Substitutions in a nanobody designed against FRMPD2

The target is human FERM and PDZ domain-containing protein 2 (FRMPD2).

Target sequence: RDLCVVLLNGQHLEVKCDVESTVGAVFNAVTSFANLEELTYFGLAYMKSKEFFFLDSETRLCKIAPEGWREQPQKTSMNTFTLFLRIKFFVSHYGLLQHSLTRHQFYLQLRKDILEERLYCNEEILLQLGVLALQAEFGNYPKEQVESKPYFHVEDYIPASLIERMTALRVQVEVSEMHRLSSALWGEDAELKFLRVTQQLPEYGVLVHQVFSEKRRPEEEMALGICAKGVIVYEVKNNSRIAMLRFQWRETGKISTYQKKFTITSSVTGKKHTFVTDSAKTSKYLLDLCSAQHGFNAQMG

Starting nanobody, numbered sequentially rather than by an antibody scheme: EVQLLESGGGLVQPGGSLRLSCAASGFTFSSYWMSWVRQAPGKGPEWVSGIDTSGGSTYYARSVKGRFTISRDNSKNTLYLQMNSLRAEDTAVYYCARGGSETYYIDEGYFDYRGQGTLVTVSS

Predicted starting complex, target first:
């Protein structure tokens, strides 16, 4: 049986596996191929509704595969089984990462999350991050560059929503000018500065999942952000999310699930905050994710 | 006044079995979901199993699924936990609790209700 794993560098890896293979077996094969040694930050995830859901290592592949994958030796668009190598646990400072290859993976995911608008920041920071990515790839501004002649595709460095607001021409001109005026940075040094900027963002390391209010007729989408520091409750409007409540782990007494419901109980106020998910499986997943993130936070001290 | 009294704990060898009981009083037992929670020495509480009001739906933590069976007898106001294939890591004080929601406890003091607990020791 064939399984596709998407790596953070964009590579699509074909993994041959038995129907009875586990997620852990695939994870070991993929991380060995990628020469990763600091494995505790990474996991395999599947994508559902533009969200990543991490898998336990003991989960059988047949339990999560699309219909027909087990019975069919050839892949089609209807039975393609795709997983993603993603970072599940984000360190507070990149200096805690022991290997340059690990820091490179953090850079790759944060860059991808910025471009795909999973990680939000203001226009000024988006432009700065685009220039840092240019510097990582090209180094200094090209010496023989005609000022208005493009040497990069704006879509590779700047999110589509900002390109629409500024126009592609204005983005290209502003990023080029910022690149021209920037101090010399290259390769890993530019990537580290990218990491330094992104780790200061409010949503750095926050895993966001759609939920709904418990109201009888909710009209507004909500989201939960789960991270090492705790849980953030968002209201979602007009493709943007606004933080409404924040729960640090030390301010949280317990987290409970019942069917599609996910409840946070504050240890400060005693108040319960209940959200509705699309399934009991999602509610259980969110509880398990909170458990994992809380455990990671304790290790980082 | 709500009272929960656990019993049936003891010393058992790995692979052995025990059956825990919880006698409930002071509330309408049949109206509440019930659960078992355990606390190993030096660890925080861990939800083990839950059961709905009628006993029609049962729920288990991954660590015990397939080995433990929760049940209830509403005519006797009693909750049960049949524990089979016991392992050393099952050693804990077991508490019965009102409420069946699967729960991750961050603050150890955030139980709704529990009795004194019953100690289960799995040791060769």
């Amino acid at each position: 049986r064939d399984l596709c794993v998407v790596l953070l560098n964009g590579q699509h890896l074909e993994v041959k596996c038995d129907v009875e293979s586990t997620v852990g077996a695939v994870f070991n094969a993929v991380t060995s191929f990628a020469n990763l040694e600091e494995l505790t930050y990474f996991g395999l995830a599947y994508m559902k509704s533009k969200e990543f859901f991490f898998l336990d290592s003991e989960t059988r592949l047949c339990k999560i595969a699309p219909e027909g994958w087990r019975e069919q030796p050839q892949k089609t668009s209807m039975n393609t089984f795709t997983l993603f190598l993603r970072i599940k646990f984000f360190v507070s400072h990149y200096g805690l990462l022991q290997h340059s290859l690990t820091r490179h993976q953090f850079y790759l995911q944060l860059r991808k999350d910025i471009l795909e608008e999973r990680l939000y920041c203001n226009e000024e920071i988006l432009l700065q991050l685009g220039v840092l990515a240019l510097q990582a790839e090209f180094g200094n501004y090209p010496k023989e560059q005609v000022e208005s002649k493009p040497y990069f595709h704006v879509e590779d460095y700047i999110p589509a929503s900002l390109i629409e607001r500024m126009t592609a021409l204005r983005v290209q001109v502003e990023v080029s000018e910022m690149h021209r005026l920037s101090s010399a940075l290259w390769g890993e040094d530019a990537e580290l500065k990218f990491l330094r900027v992104t780790q200061q963002l409010p949503e750095y390391g926050v895993l966001v999942h759609q939920v709904f209010s418990e109201k009888r007729r909710p009209e507004e989408e909500m989201a939960l952000g789960i991270c090492a520091k705790g849980v953030i409750v968002y209201e979602v409007k007009n493709n943007s999310r606004i933080a409404m409540l924040r729960f640090q782990w030390r301010e949280t007494g317990k987290i409970s699930t019942y069917q599609k419901k996910f409840t946070i109980t504050s240890s400060v106020t005693g108040k319960k905050h209940t959200f509705v998910t699309d399934s009991a499986k999602t509610s259980k997943y969110l509880l398990d994710l909170c458990s994992a993130q809380h455990g990671f936070n304790a290790q980082m001290g | 006044e709500v009272q929960l009294l656990e019993s049936g704990g003891g010393l058992v060898q790995p692979g052995g079995s025990l059956r825990l009981s919880c006698a409930a009083s002071g509330f309408t037992f049949s109206s509440y979901w019930m659960s078992w929670v355990r606390q190993a020495p030096g660890k925080g509480p861990e939800w083990v199993s839950g059961i709905d009001t009628s006993g029609g739906s049962t729920y288990y933590a991954r660590s015990v699924k397939g080995r433990f069976t929760i049940s209830r007898d509403n005519s006797k106001n009693t909750l049960y936990l049949q524990m089979n294939s016991l392992r050393a890591e099952d050693t804990a004080v077991y508490y019965c609790a009102r409420g069946g929601s699967e729960t991750y406890y961050i603050d150890e003091g955030y139980f709704d209700y529990r009795g004194q607990g019953t100690l289960v020791t799995v040791s060769s």

All structures and changes in binding described here are predictions, not measurements.

The first mutant carries Ser101His and Tyr105Leu in CDR3, and it ranks worse than the starting sequence. Originally, Ser101 grazes the target's Ser256, Thr257 and Tyr258, while Tyr105 lies against the target's Lys254. The mutant cannot be placed reliably on the target. Histidine may crowd the strand bearing these residues, or leucine may cover the lysine less well than a flat ring does. The starting design remains the parent sequence.

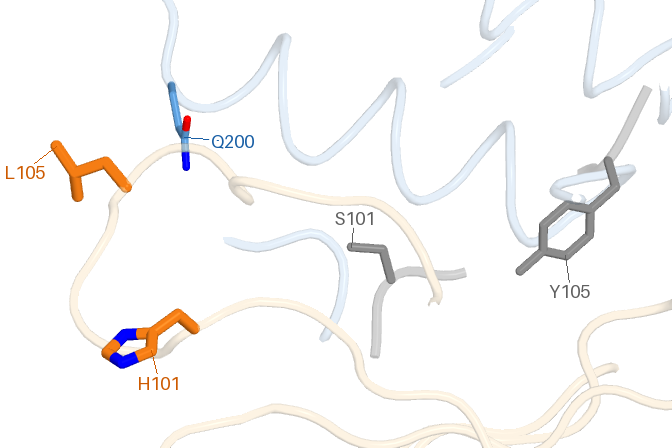
Tyr105Leu and Ser101His with target Gln200, the old binder overlaid on the new pose, showing old side chains in gray, new ones in orange and target residues in blue. Only one of the repeated predictions is pictured each time, with dashes for its possible hydrogen bonds; the text follows the consensus of the predictions, so the two can differ.

With Ser31Asp and Trp33Tyr in CDR1, predicted affinity decreases. Ser31 has no lasting contact, whereas Trp33 rests against the target's Tyr258. No dependable binding mode emerges for the mutant, so neither the new charge nor the smaller ring can be singled out. Both are discarded.

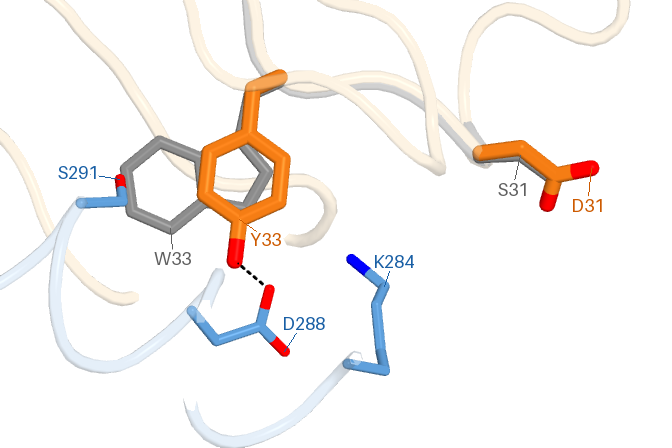
Trp33Tyr and Ser31Asp with target Lys284, Asp288 and Ser291, the old binder overlaid on the new pose.

Combining Trp33Gly in CDR1 with Asp107Glu and Glu108Pro in CDR3 makes predicted binding much stronger. Glycine gives up the contact with target Tyr258, so the tryptophan is dispensable in this combination. Glu107 keeps the backbone hydrogen bond to target Gly253 and trades packing against that residue for a hydrogen bond to target Ser267, plausibly through its longer reach. Position 108 makes no steady contact in either form, although proline could restrict the loop's shape. No single substitution can take the credit, and all three enter the parent sequence.

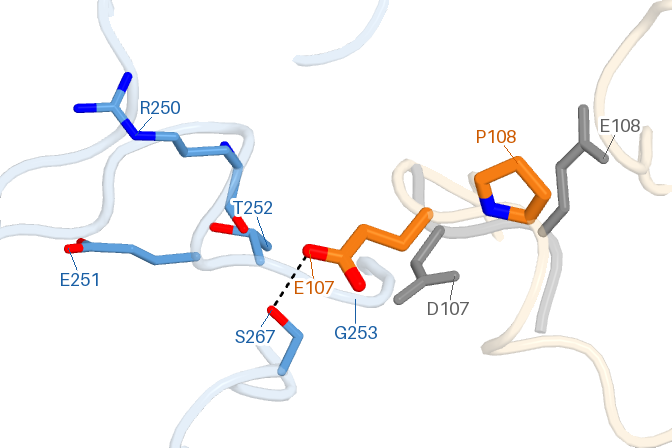
Asp107Glu and Glu108Pro with target Arg250, Glu251, Thr252, Gly253 and Ser267.

A mutant with Ala61Tyr in the framework and Glu107Asn and Tyr113His in CDR3 probably comes out behind in the prediction. Tyr61 brushes target Ala298, where alanine had no steady partner, and position 113 stays out of contact. Asn107 retains the backbone bond to target Gly253 and lies against Gly253 and Ser267, but the hydrogen bond to Ser267 is gone. The binder's Arg62, next to the new tyrosine, also loses its salt bridges to target Asp56 and Glu58, which may contribute. The parent sequence stands.

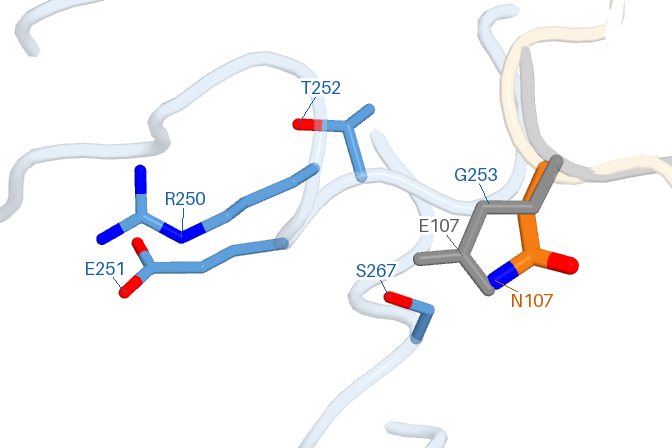
Glu107Asn with target Arg250, Glu251, Thr252, Gly253 and Ser267.

Paired with Tyr113Leu, Glu107Asn underperforms in silico by a wide margin. Asn107 keeps only the backbone bond to target Gly253, and neither tyrosine nor leucine at 113 engages the target. Losing the negative charge at 107 may matter, or leucine may support the base of CDR3 poorly, but the contacts do not account for so large a drop. Neither is kept.

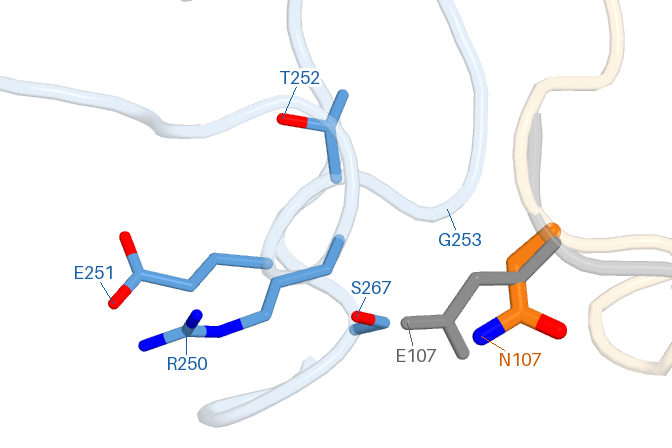
Glu107Asn beside the target stretch from Arg250 to Gly253, along with Ser267.

The next mutant joins Ser54Glu in CDR2 to Glu107Asp, Pro108Glu and Phe111Trp in CDR3, and predicted affinity increases. Positions 107 and 108 thereby return to their starting residues. Asp107 keeps the backbone bond to target Gly253 and nestles against it again, giving up the hydrogen bond to target Ser267, which therefore seems inessential. Positions 54, 108 and 111 have no persistent contacts before or after, leaving the gain unexplained. This becomes the parent sequence, differing from the start by Gly33, Glu54 and Trp111.

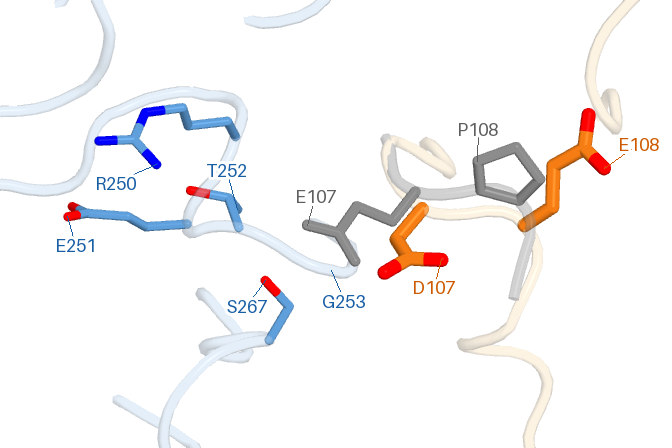
Glu107Asp and Pro108Glu with target Arg250, Glu251, Thr252, Gly253 and Ser267.

Gly100His, Trp111Phe and Tyr113His together rank far worse. None of these CDR3 positions holds the target in the parent sequence, yet the mutant has no trustworthy docked position. One possibility is that the loop needs glycine's small size or backbone freedom at 100 to present its binding residues. The set is dropped.

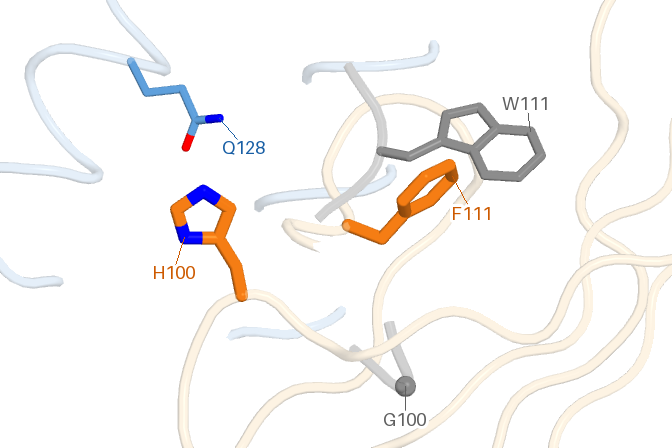
Gly100His and Trp111Phe with target Gln128, the old binder overlaid on the new pose.

With Tyr104Asn alone, predicted binding is much weaker. Tyr104, in CDR3, forms a backbone hydrogen bond with target Ile255. It also lies against Leu287, Ser291 and His294 on a target helix and hydrogen bonds to that histidine. The mutant yields no reliable complex. Asparagine can form hydrogen bonds, but it likely lacks the reach and broad nonpolar face needed to span from strand to helix. Tyrosine stays.

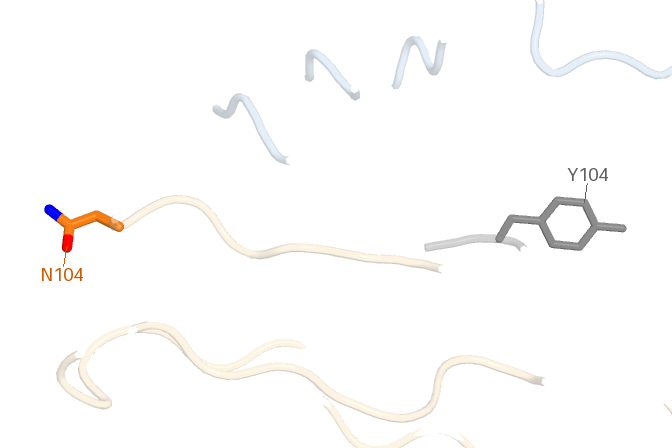
Tyr104Asn, the old binder overlaid on the new pose, with no target residue near enough to draw.

Tyr113His by itself comes out slightly ahead in the prediction. Neither side chain has a steady target partner, so the contacts offer no explanation. The result does suggest that histidine was not the main liability in the earlier mutants that contained it. His113 joins the parent sequence.

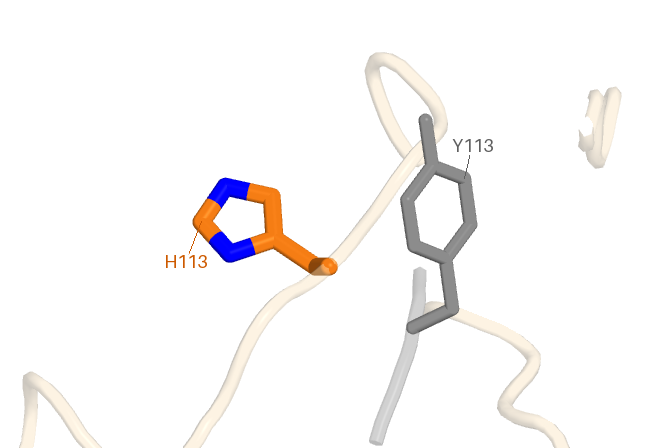
Tyr113His, the old binder overlaid on the new pose, with no target residue near enough to draw.

Glu108Ala with Trp111Phe leaves predicted affinity essentially unchanged. Both positions remain without stable contacts, and although the binder's Ile106 now also touches target Lys254, there is no net benefit. The two sites appear tolerant of this pair of substitutions, and the parent sequence is retained.

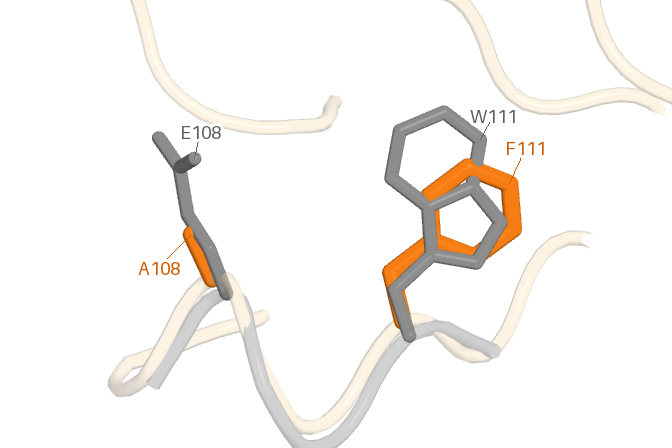
Glu108Ala and Trp111Phe, with no target residue near enough to draw.

A mutant bearing Tyr104Gln and Asp107Tyr falls far behind in the prediction. It replaces both the ring that meets target Leu287, Ser291 and His294 and the small acidic residue beside target Gly253, and its placement becomes uncertain. Glutamine, like asparagine, offers an amide in place of an aromatic ring, so the result fits a need for that ring at 104. A bulky tyrosine at 107 could add to the cost. Neither is carried forward.

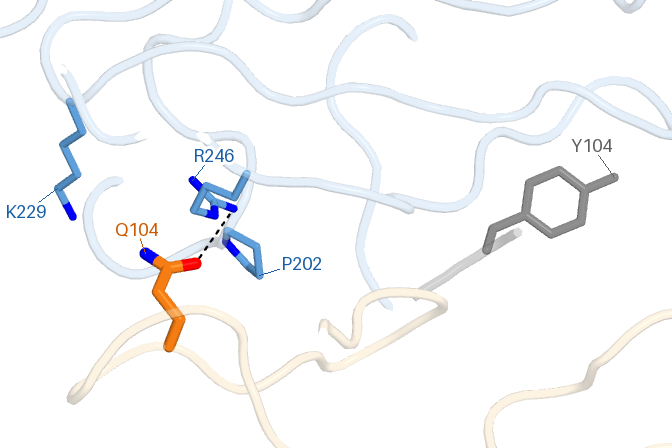
Tyr104Gln with target Pro202, Lys229 and Arg246, the old binder overlaid on the new pose.

When Ser31Asp, Arg98Lys and Trp111Phe are combined, predicted affinity decreases sharply. None of the replaced residues has a lasting target contact, and the mutant finds no convincing orientation. Since Phe111 was tolerated alongside Ala108, suspicion falls more on Asp31, present in an earlier losing mutant, or on Lys98 at the base of CDR3. The parent sequence is unchanged.

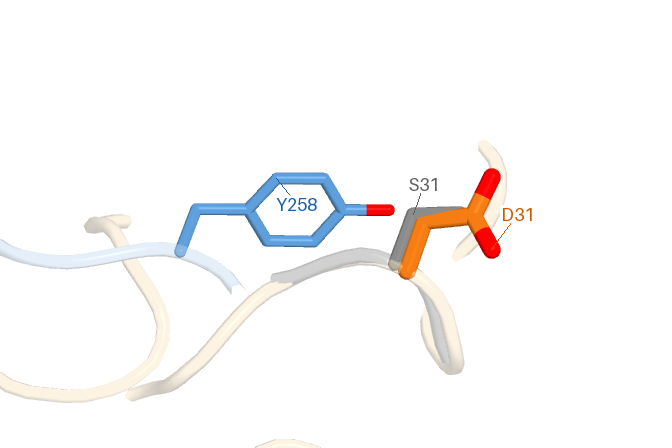
Ser31Asp with target Tyr258, the old binder overlaid on the new pose.

The combination of Arg98Lys, Gly100Ser and Trp111Phe greatly underperforms in silico. Again, the parent residues lie outside the contact surface and the mutant cannot be docked with confidence. Lysine preserves arginine's charge but not its flat, hydrogen-bonding guanidinium group, and serine restricts the backbone more than glycine does. Either could disturb the shape of CDR3, though neither is tested alone. All three substitutions are set aside.

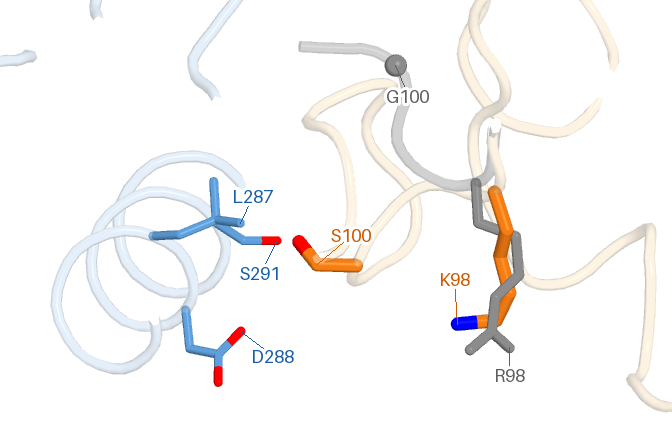
Gly100Ser and Arg98Lys with target Leu287, Asp288 and Ser291, the old binder overlaid on the new pose.

The single substitution Glu102Ser in CDR3 ranks far worse. Glu102 makes a backbone hydrogen bond to target Thr257, leans against target Lys284 and Leu287, and forms a salt bridge with that lysine. It also sits near the like charge of target Asp288. With serine, no reliable arrangement is found. Any relief from repulsion is apparently outweighed by the loss of the salt bridge and the longer side chain's packing, so glutamate stays.

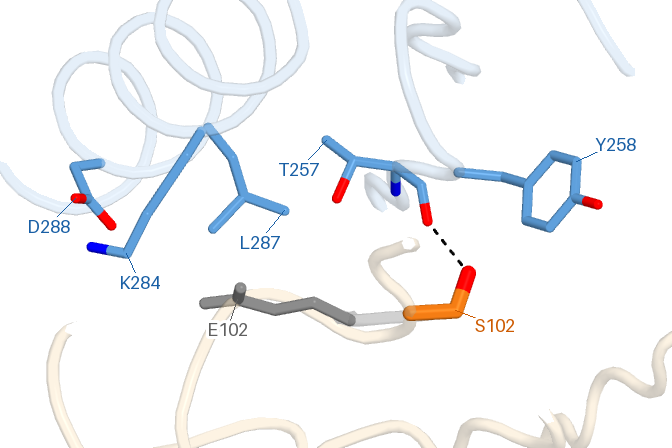
Glu102Ser with target Thr257, Tyr258, Lys284, Leu287 and Asp288.

The best design overall is the parent sequence carrying Trp33Gly, Ser54Glu, Phe111Trp and Tyr113His. Its predicted binding is much stronger than that of the start, and its interface is modelled with moderate confidence. None of the four new residues steadily contacts the target, so any benefit from them is presumably indirect.

Final sequence: EVQLLESGGGLVQPGGSLRLSCAASGFTFSSYGMSWVRQAPGKGPEWVSGIDTEGGSTYYARSVKGRFTISRDNSKNTLYLQMNSLRAEDTAVYYCARGGSETYYIDEGYWDHRGQGTLVTVSS

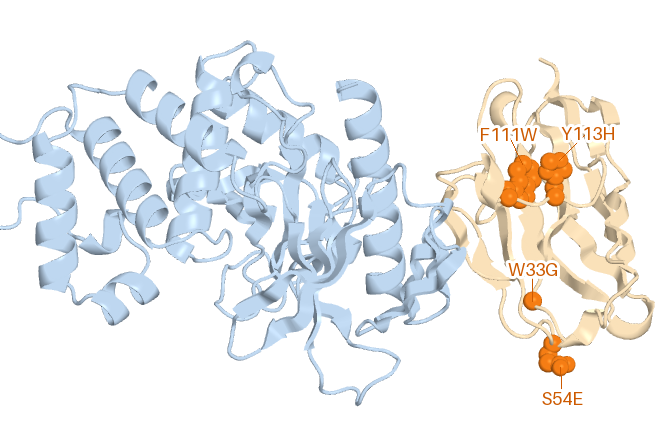
The whole final complex, with the target pale blue, the binder pale orange and side chains that differ from the start as orange spheres.

Against this target, the predictions favor a CDR3 whose backbone pairs with the target strand, with binder positions 102, 104, 106 and 107 bonding to Thr257, Ile255 and Gly253. The best-supported side-chain preferences are a long acidic residue at 102, facing target Lys284, and tyrosine at 104, against target Leu287, Ser291 and His294. Position 107 is acidic in every design that leads the ranking, with aspartate and glutamate both accommodated.

Other features rest on the modelled contacts rather than on isolated substitutions. The binder's hydrophobic Ile106 fits among target Trp249, Thr252, Ile255 and His294. Its Thr103 and Tyr105 cover target Lys254, and its Tyr110 meets target Gly253, Thr265 and Ser267 while bonding to the backbone of Ser266. Outside CDR3, binder Tyr59 lies against target Tyr258, and the positive Arg62 pairs with target Asp56, Glu58 and Asp288.

The predictions argue against serine at 102 and amide side chains at 104. Less directly, they discourage changing Arg98 or Gly100 and introducing Asp31 or Asn107. They favor keeping the contacting core of CDR3 intact and exploring positions around it, such as 33, 54, 111 and 113, without assuming that a residue is free to change just because it does not touch the target.